Client: How can a small protein cover a site where greasy helical side chains lie among charged ones, beside a loop rich in proline and aromatic rings? The target is pyridoxamine 5'-phosphate oxidase from Chitinophagaceae, and the design is an 85-residue minibinder.

Target sequence: MEQELEEEQIEHILHQNVLGHLGCHAEGITYVIPICYAYDGTFIYGRTYEGLKIKMIRKNPDVCFQVESIKNMIQWESVIGWGKFEELTDDGQREAAIRTLKERITAIVKSDELRGSPYWPFSAPGSKGILFRIRLNKKTGRSSL

Starting binder: HDDDDDEDLEVAIRLLGRLSSEDRAARIARALQAASRASGVDFWELLWAAYDYIARGDEEAFEFLEQYLSPEYLDALREMHRENQ

In silico complex, binder last:
Amino acid sequence: MEQELEEEQIEHILHQNVLGHLGCHAEGITYVIPICYAYDGTFIYGRTYEGLKIKMIRKNPDVCFQVESIKNMIQWESVIGWGKFEELTDDGQREAAIRTLKERITAIVKSDELRGSPYWPFSAPGSKGILFRIRLNKKTGRSSL
Amino acid sequence: HDDDDDEDLEVAIRLLGRLSSEDRAARIARALQAASRASGVDFWELLWAAYDYIARGDEEAFEFLEQYLSPEYLDALREMHRENQ
Repeated sequence: MEQELEEEQIEHILHQNVLGHLGCHAEGITYVIPICYAYDGTFIYGRTYEGLKIKMIRKNPDVCFQVESIKNMIQWESVIGWGKFEELTDDGQREAAIRTLKERITAIVKSDELRGSPYWPFSAPGSKGILFRIRLNKKTGRSSL
Repeated sequence: HDDDDDEDLEVAIRLLGRLSSEDRAARIARALQAASRASGVDFWELLWAAYDYIARGDEEAFEFLEQYLSPEYLDALREMHRENQ
């Protein structure tokens, strides 16, 4: 049985995860990539790289963000949020993004949730990557069981 | 803040230690910390670049690190990357 999530459940899922997906669209092409993120209650913060998605986003900054928690085929939760992708170039905004990301990653490392996995942020080729934030203007969530 | 610096170093050692021995991870993590203090570049940006290179062979990440690390650490990074092929 699928149900709509309450706001408190949506916030919990956003805070408890580190891996989501970012959707963008420009010129008739839709692109979806995984991203490592942190959520501070207002912004999704992430780090990504130059490439097709950034070229598309610079043309159309309206993005969709999705995160999920899946136990099995019948026990799962999914959150979708919409907002504008904002590339961070201001030193203060970049510092806030780095702080939020490192706090979340530090918590995950200390909890040993990455045990046995080579997994770490998918994004950020090269020297700097692109730090970004997304204010989620609208959020919806669904769950099964 | 000193507590934050110690915590960052511990996290870096654990993360890089997933890709190499703890001893080598600790050497690289400390080198990144020293480079951060000398250059003013954020420690996490250096750490992300090191991880990206070791795990995925990201050459732009390596070029970034060349600006801040001495040859011995750059050689260590190459060795760590080869071990993860």

Consultant: The structures here are computed, so every effect on binding is a prediction rather than a measurement. On binder helix 1, E7 and D8 pair with target K110 and K102, while V11 and L15 rest against target V109. On helix 3, W44 meets target I105, Y51 meets target W120, and W48 and D52 share target R47. We compare each mutant with the parent sequence, meaning the best design so far.

Client: What happens with R18F+D42S+W48M?

Consultant: It gives a predicted loss and is set aside. In the parent sequence, R18 on helix 1 touches target L114 and hydrogen-bonds to the S117 backbone, loop residue D42 has no stable partner, and W48 lies against target R47. The mutant has no reliable placement, and no single mutation can be blamed.

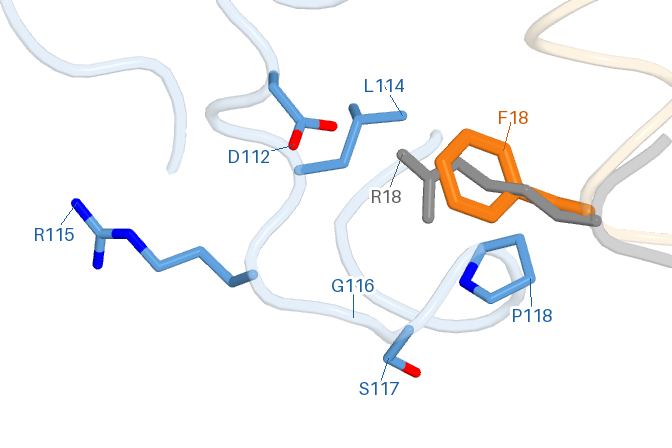
R18F near target L114 and S117, with the old side chain gray, the new one orange and target residues blue. These views use one predicted model apiece and draw its polar contacts as dashes; the discussion ignores those that don't recur across predictions.

Client: What about L16M, on helix 1?

Consultant: The score is essentially unchanged, so leucine stays. L16 has no consistent target contact, and the mutant's placement is too uncertain to say what methionine does.

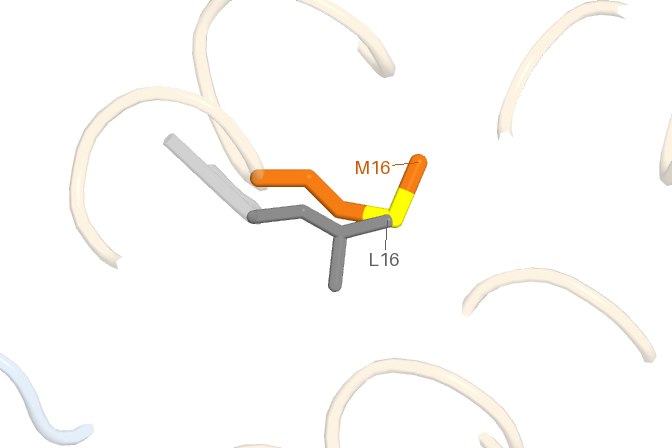
L16M, with no target residue close enough to be drawn.

Client: And R18K?

Consultant: It ties with the parent sequence, which we keep. Lysine still touches target L114 but gives up the hydrogen bond to the S117 backbone, suggesting that this bond contributes little.

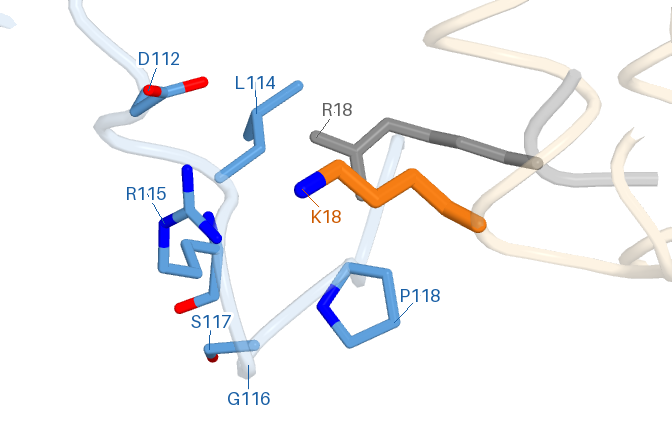
R18K beside target L114, G116 and S117.

Client: How does D42N fare in the binder's loop?

Consultant: This mutant is superior by the score and becomes the parent sequence. Where aspartate has no lasting contact, asparagine hydrogen-bonds to target E95 and rests on I98. Binder W44, E45 and W48 also reach target I98, although binder F64 leaves target S127. A neutral amide can donate a hydrogen bond to a glutamate that aspartate would repel, which plausibly explains the gain.

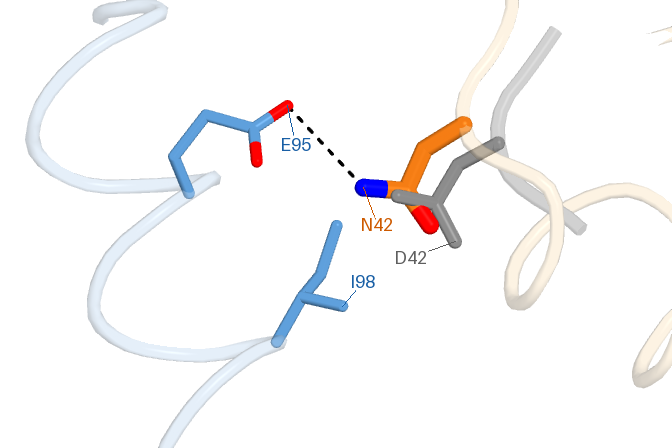
D42N with target E95 and I98.

Client: What does L15F+N42S+W48F do?

Consultant: It brings a large predicted loss, with no dependable bound arrangement. In the parent sequence, L15 touches target V109 and W120, N42 engages target E95 and I98, and W48 spans target R47, I98, L101, I105 and W120. Each mutation keeps the broad chemistry but alters size, so poor fit is possible at any of them.

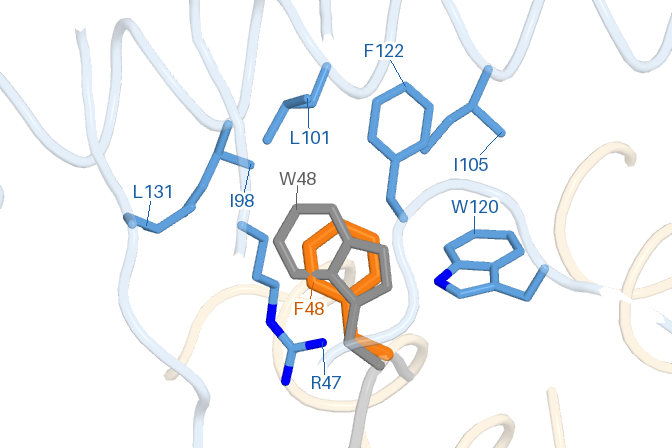
W48F among target R47, I98, L101, I105 and W120.

Client: Suppose helix 1 takes V11Y?

Consultant: The mutant is far inferior by the score. Valine sits against target T106 and V109, whereas the tyrosine version cannot be placed with confidence. The ring is probably too bulky for the space between the helices.

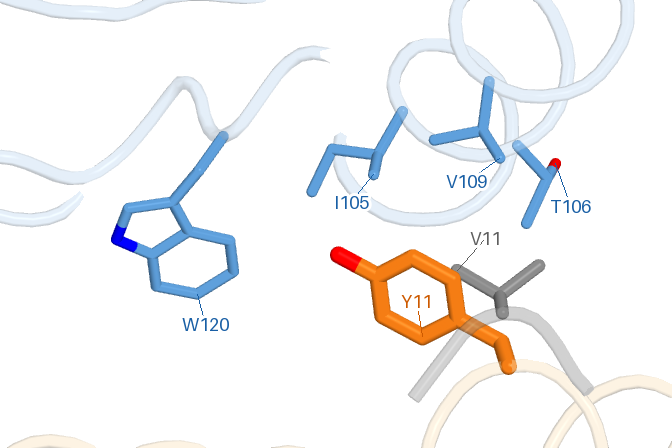
V11Y near target I105, T106 and V109.

Client: And D52F, on helix 3?

Consultant: A large loss is predicted. D52 forms a salt bridge with target R47 and a hydrogen bond to the A124 backbone. A phenyl ring can supply neither, which may be why no convincing complex emerges.

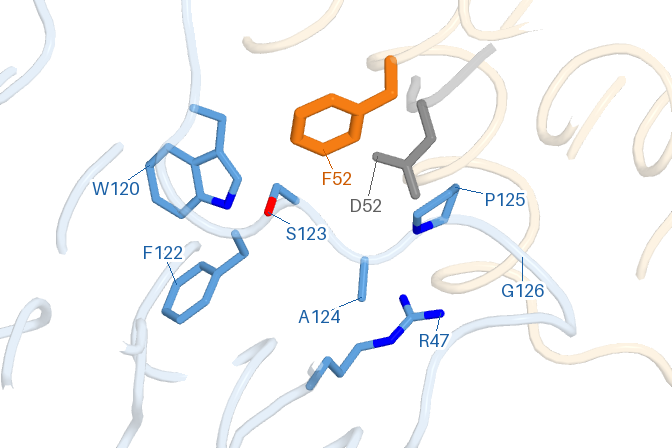
D52F with target R47, A124 and P125.

Client: What comes of R56Y, a turn further along?

Consultant: It yields a predicted gain and joins the parent sequence. Arginine hydrogen-bonds to target S123 and touches P125; tyrosine lies against both. Binder D52 now hydrogen-bonds to target S123, and binder Y51 gains a bond to the target's P118 backbone. Aromatic rings often sit well against proline, so tyrosine may help seat this helix on the loop.

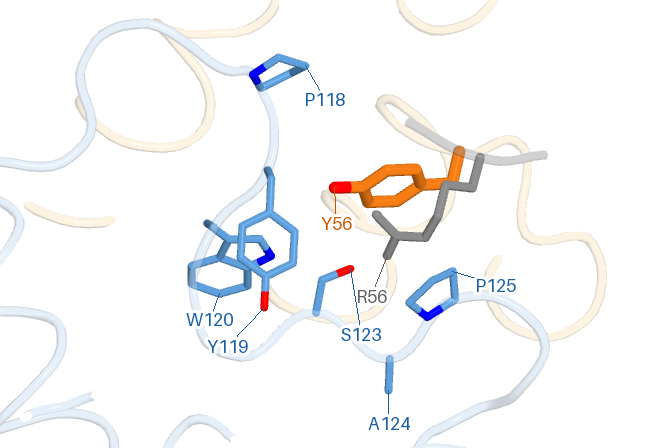
R56Y beside target S123, A124 and P125.

Client: How does W48M do alone?

Consultant: By the score it is far inferior, so tryptophan stays. W48 contacts target R47 and the hydrophobic group of I98, L101, I105, W120 and L131. The mutant has no trustworthy placement; a thin, flexible methionine presumably cannot cover what the broad indole ring does.

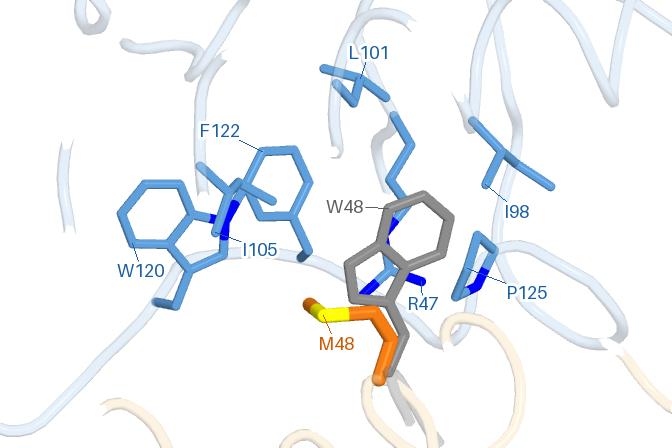
W48M among target R47, I98, L101, I105 and W120.

Client: What about L16M in the current parent sequence?

Consultant: It again scores about level and is not kept. Neither leucine nor methionine holds a target contact here, and binder D58 stops packing against target G126 at no evident cost.

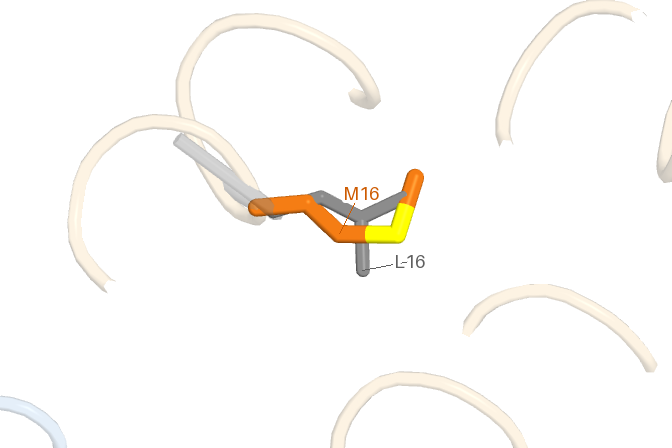
L16M, with no target residue within drawing range.

Client: And the combination D4E+L16M+R18Y, all on helix 1?

Consultant: That is a large predicted gain, and all three mutations enter the parent sequence. D4 only grazes target K102, while the longer E4 forms salt bridges with target R99 and K102. Position 16, previously unengaged, now meets target W120. Y18 trades arginine's hydrogen bonds to the backbone of target L114, S117 and Y119 for packing across L114, G116 and S117.

Nearby, binder L19 and the L15 backbone engage target W120, and binder R14 bonds to the target's V109 backbone. Binder W48 does lose target L131, and D52 its bond to target S123. Longer reach toward the positive charges and fuller coverage of the loop may both help, but no mutation can take the credit alone.

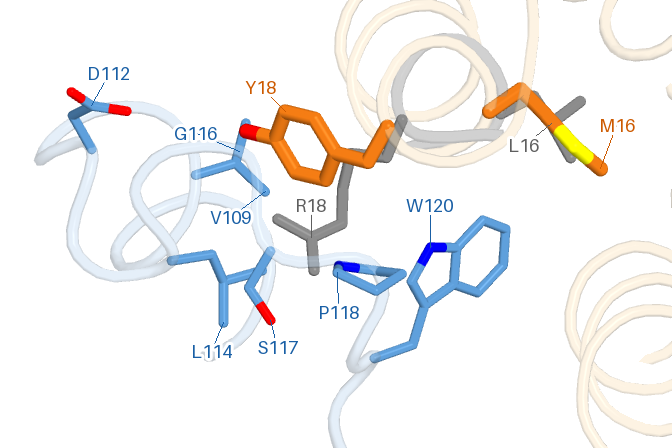
R18Y and L16M with target L114, G116, S117 and W120.

Client: What is the effect of D52L?

Consultant: The predicted loss is large, and the bound arrangement is uncertain. Leucine is roughly aspartate's shape but cannot reproduce its salt bridge to target R47 or its bond to the A124 backbone. Together with D52F, this suggests that the position needs polar chemistry, probably the negative charge.

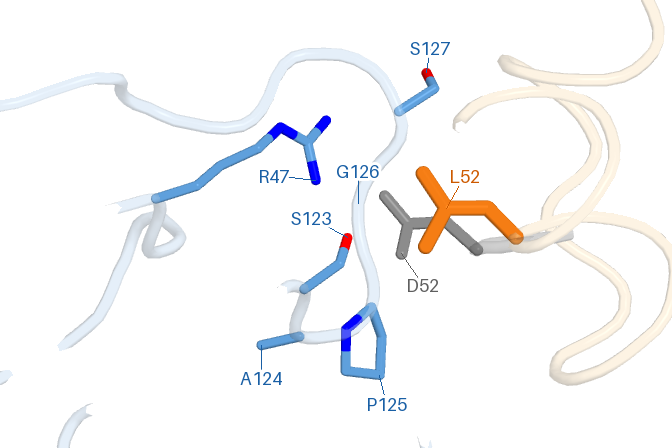
D52L near target R47, A124 and P125.

Client: And D58L, in the loop after helix 3?

Consultant: This mutant is much inferior by the score. Aspartate rests on target P125 and hydrogen-bonds to the G126 backbone, while leucine merely brushes target A124 and G126. Farther away, binder M16 loses target W120, L15 its backbone bond to that residue, and Y18 its contact with target G116. Removing a polar anchor may shift the whole binder.

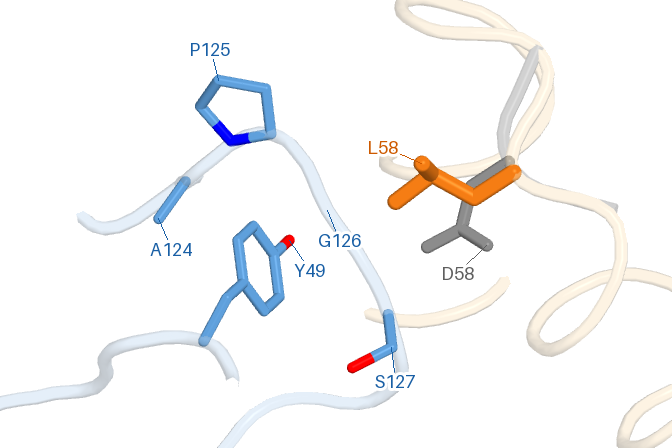
D58L beside target A124, P125 and G126.

Client: How about W48M+D52S+Y56D, along helix 3?

Consultant: Together they produce a large predicted loss, with no credible placement. The mutations remove W48's ring from the hydrophobic patch, D52's charge from beside target R47, and Y56's ring from target P125. W48M is already damaging alone in an earlier parent sequence, but the shares here cannot be separated.

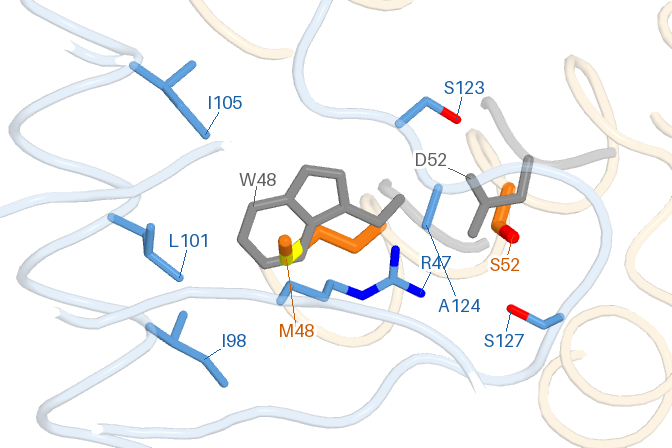
W48M and D52S with target R47, I98, L101, I105 and A124.

Client: What does D8S do on helix 1?

Consultant: It leaves the design far inferior by the score. D8 forms a salt bridge with target K102, which serine hardly reaches. Binder E4 also loses its bridge to target R99, and both M16 packing and the L15 backbone bond disappear from target W120. New contacts from helix 3 to target L131 and S123 do not compensate, so the charge pair probably helps position helix 1.

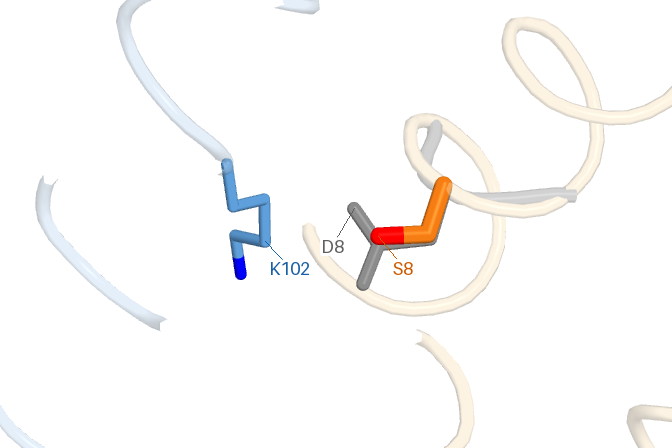
D8S with target K102.

Client: And Y51E, on helix 3?

Consultant: A large predicted loss follows. Y51 lies against target Y119, W120 and S123 and hydrogen-bonds to the P118 and W120 backbones; glutamate only skims target W120 and S123. Helix 1 also loses contacts with target W120 and G116, though some new ones appear, such as binder L15 with target I105. The loop seems to suit a ring bearing a hydrogen-bond donor, and glutamate offers neither.

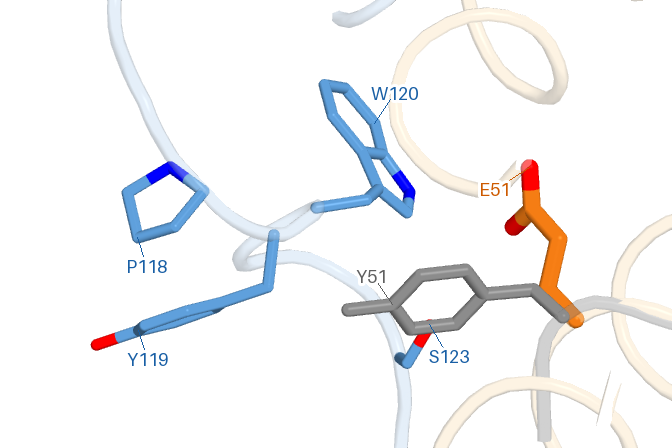
Y51E among target P118, Y119, W120 and S123.

Client: What about E60I, on helix 4?

Consultant: There is no appreciable predicted change, and the parent sequence stands. Glutamate has only glancing contact with target G126, S127 and K128. Isoleucine settles against target S127, apparently too peripheral a contact to matter.

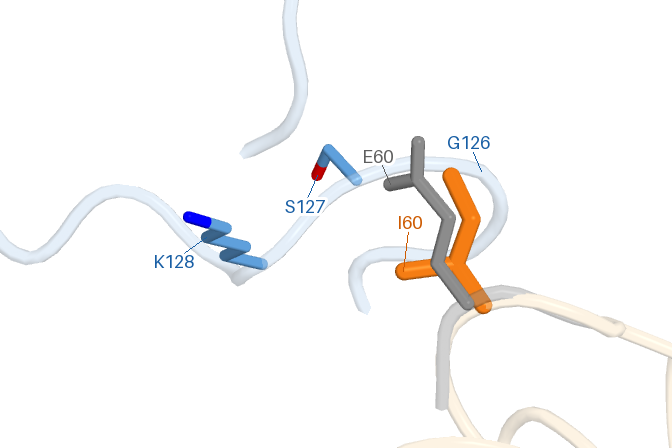
E60I near target G126, S127 and K128.

Client: Which design is best overall?

Consultant: The one carrying D4E+L16M+R18Y+D42N+R56Y. It is far superior to the start by the score, and its interface is modeled with confidence.

Final binder: HDDEDDEDLEVAIRLMGYLSSEDRAARIARALQAASRASGVNFWELLWAAYDYIAYGDEEAFEFLEQYLSPEYLDALREMHRENQ

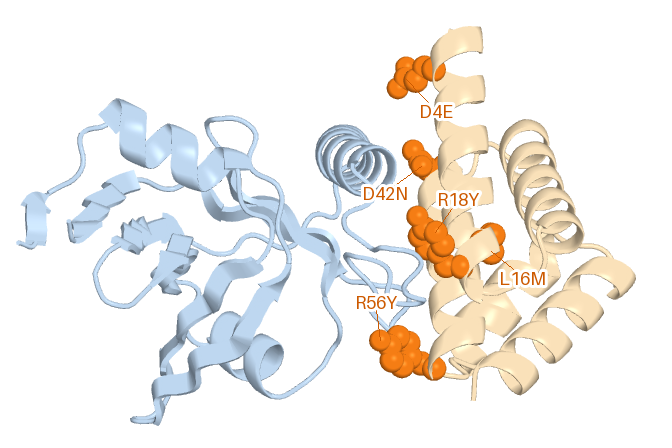
The whole final complex, with the target pale blue, the binder pale orange and side chains that differ from the start as orange spheres.

Client: So what does this target want from a binder?

Consultant: The predictions favor an aromatic face on binder helix 3: W48 over the patch around target I98, L101 and I105, Y51 against the loop around target W120, and Y56 on target P125. They also favor well-placed acids, with D8 at target K102, D52 at target R47 and D58 at the target's G126 backbone. Opposite the target's own acid, E95, neutral N42 is preferred to aspartate.

On helix 1, they favor a compact V11, with E4, M16 and Y18 supported as a set. Binder position 60 appears tolerant. The changes to avoid, by these predictions, are a bulky ring at 11, a slimmer side chain at 48, an acid in place of the ring at 51, loss of the charge at 8, and hydrophobic replacements for the aspartates at 52 and 58.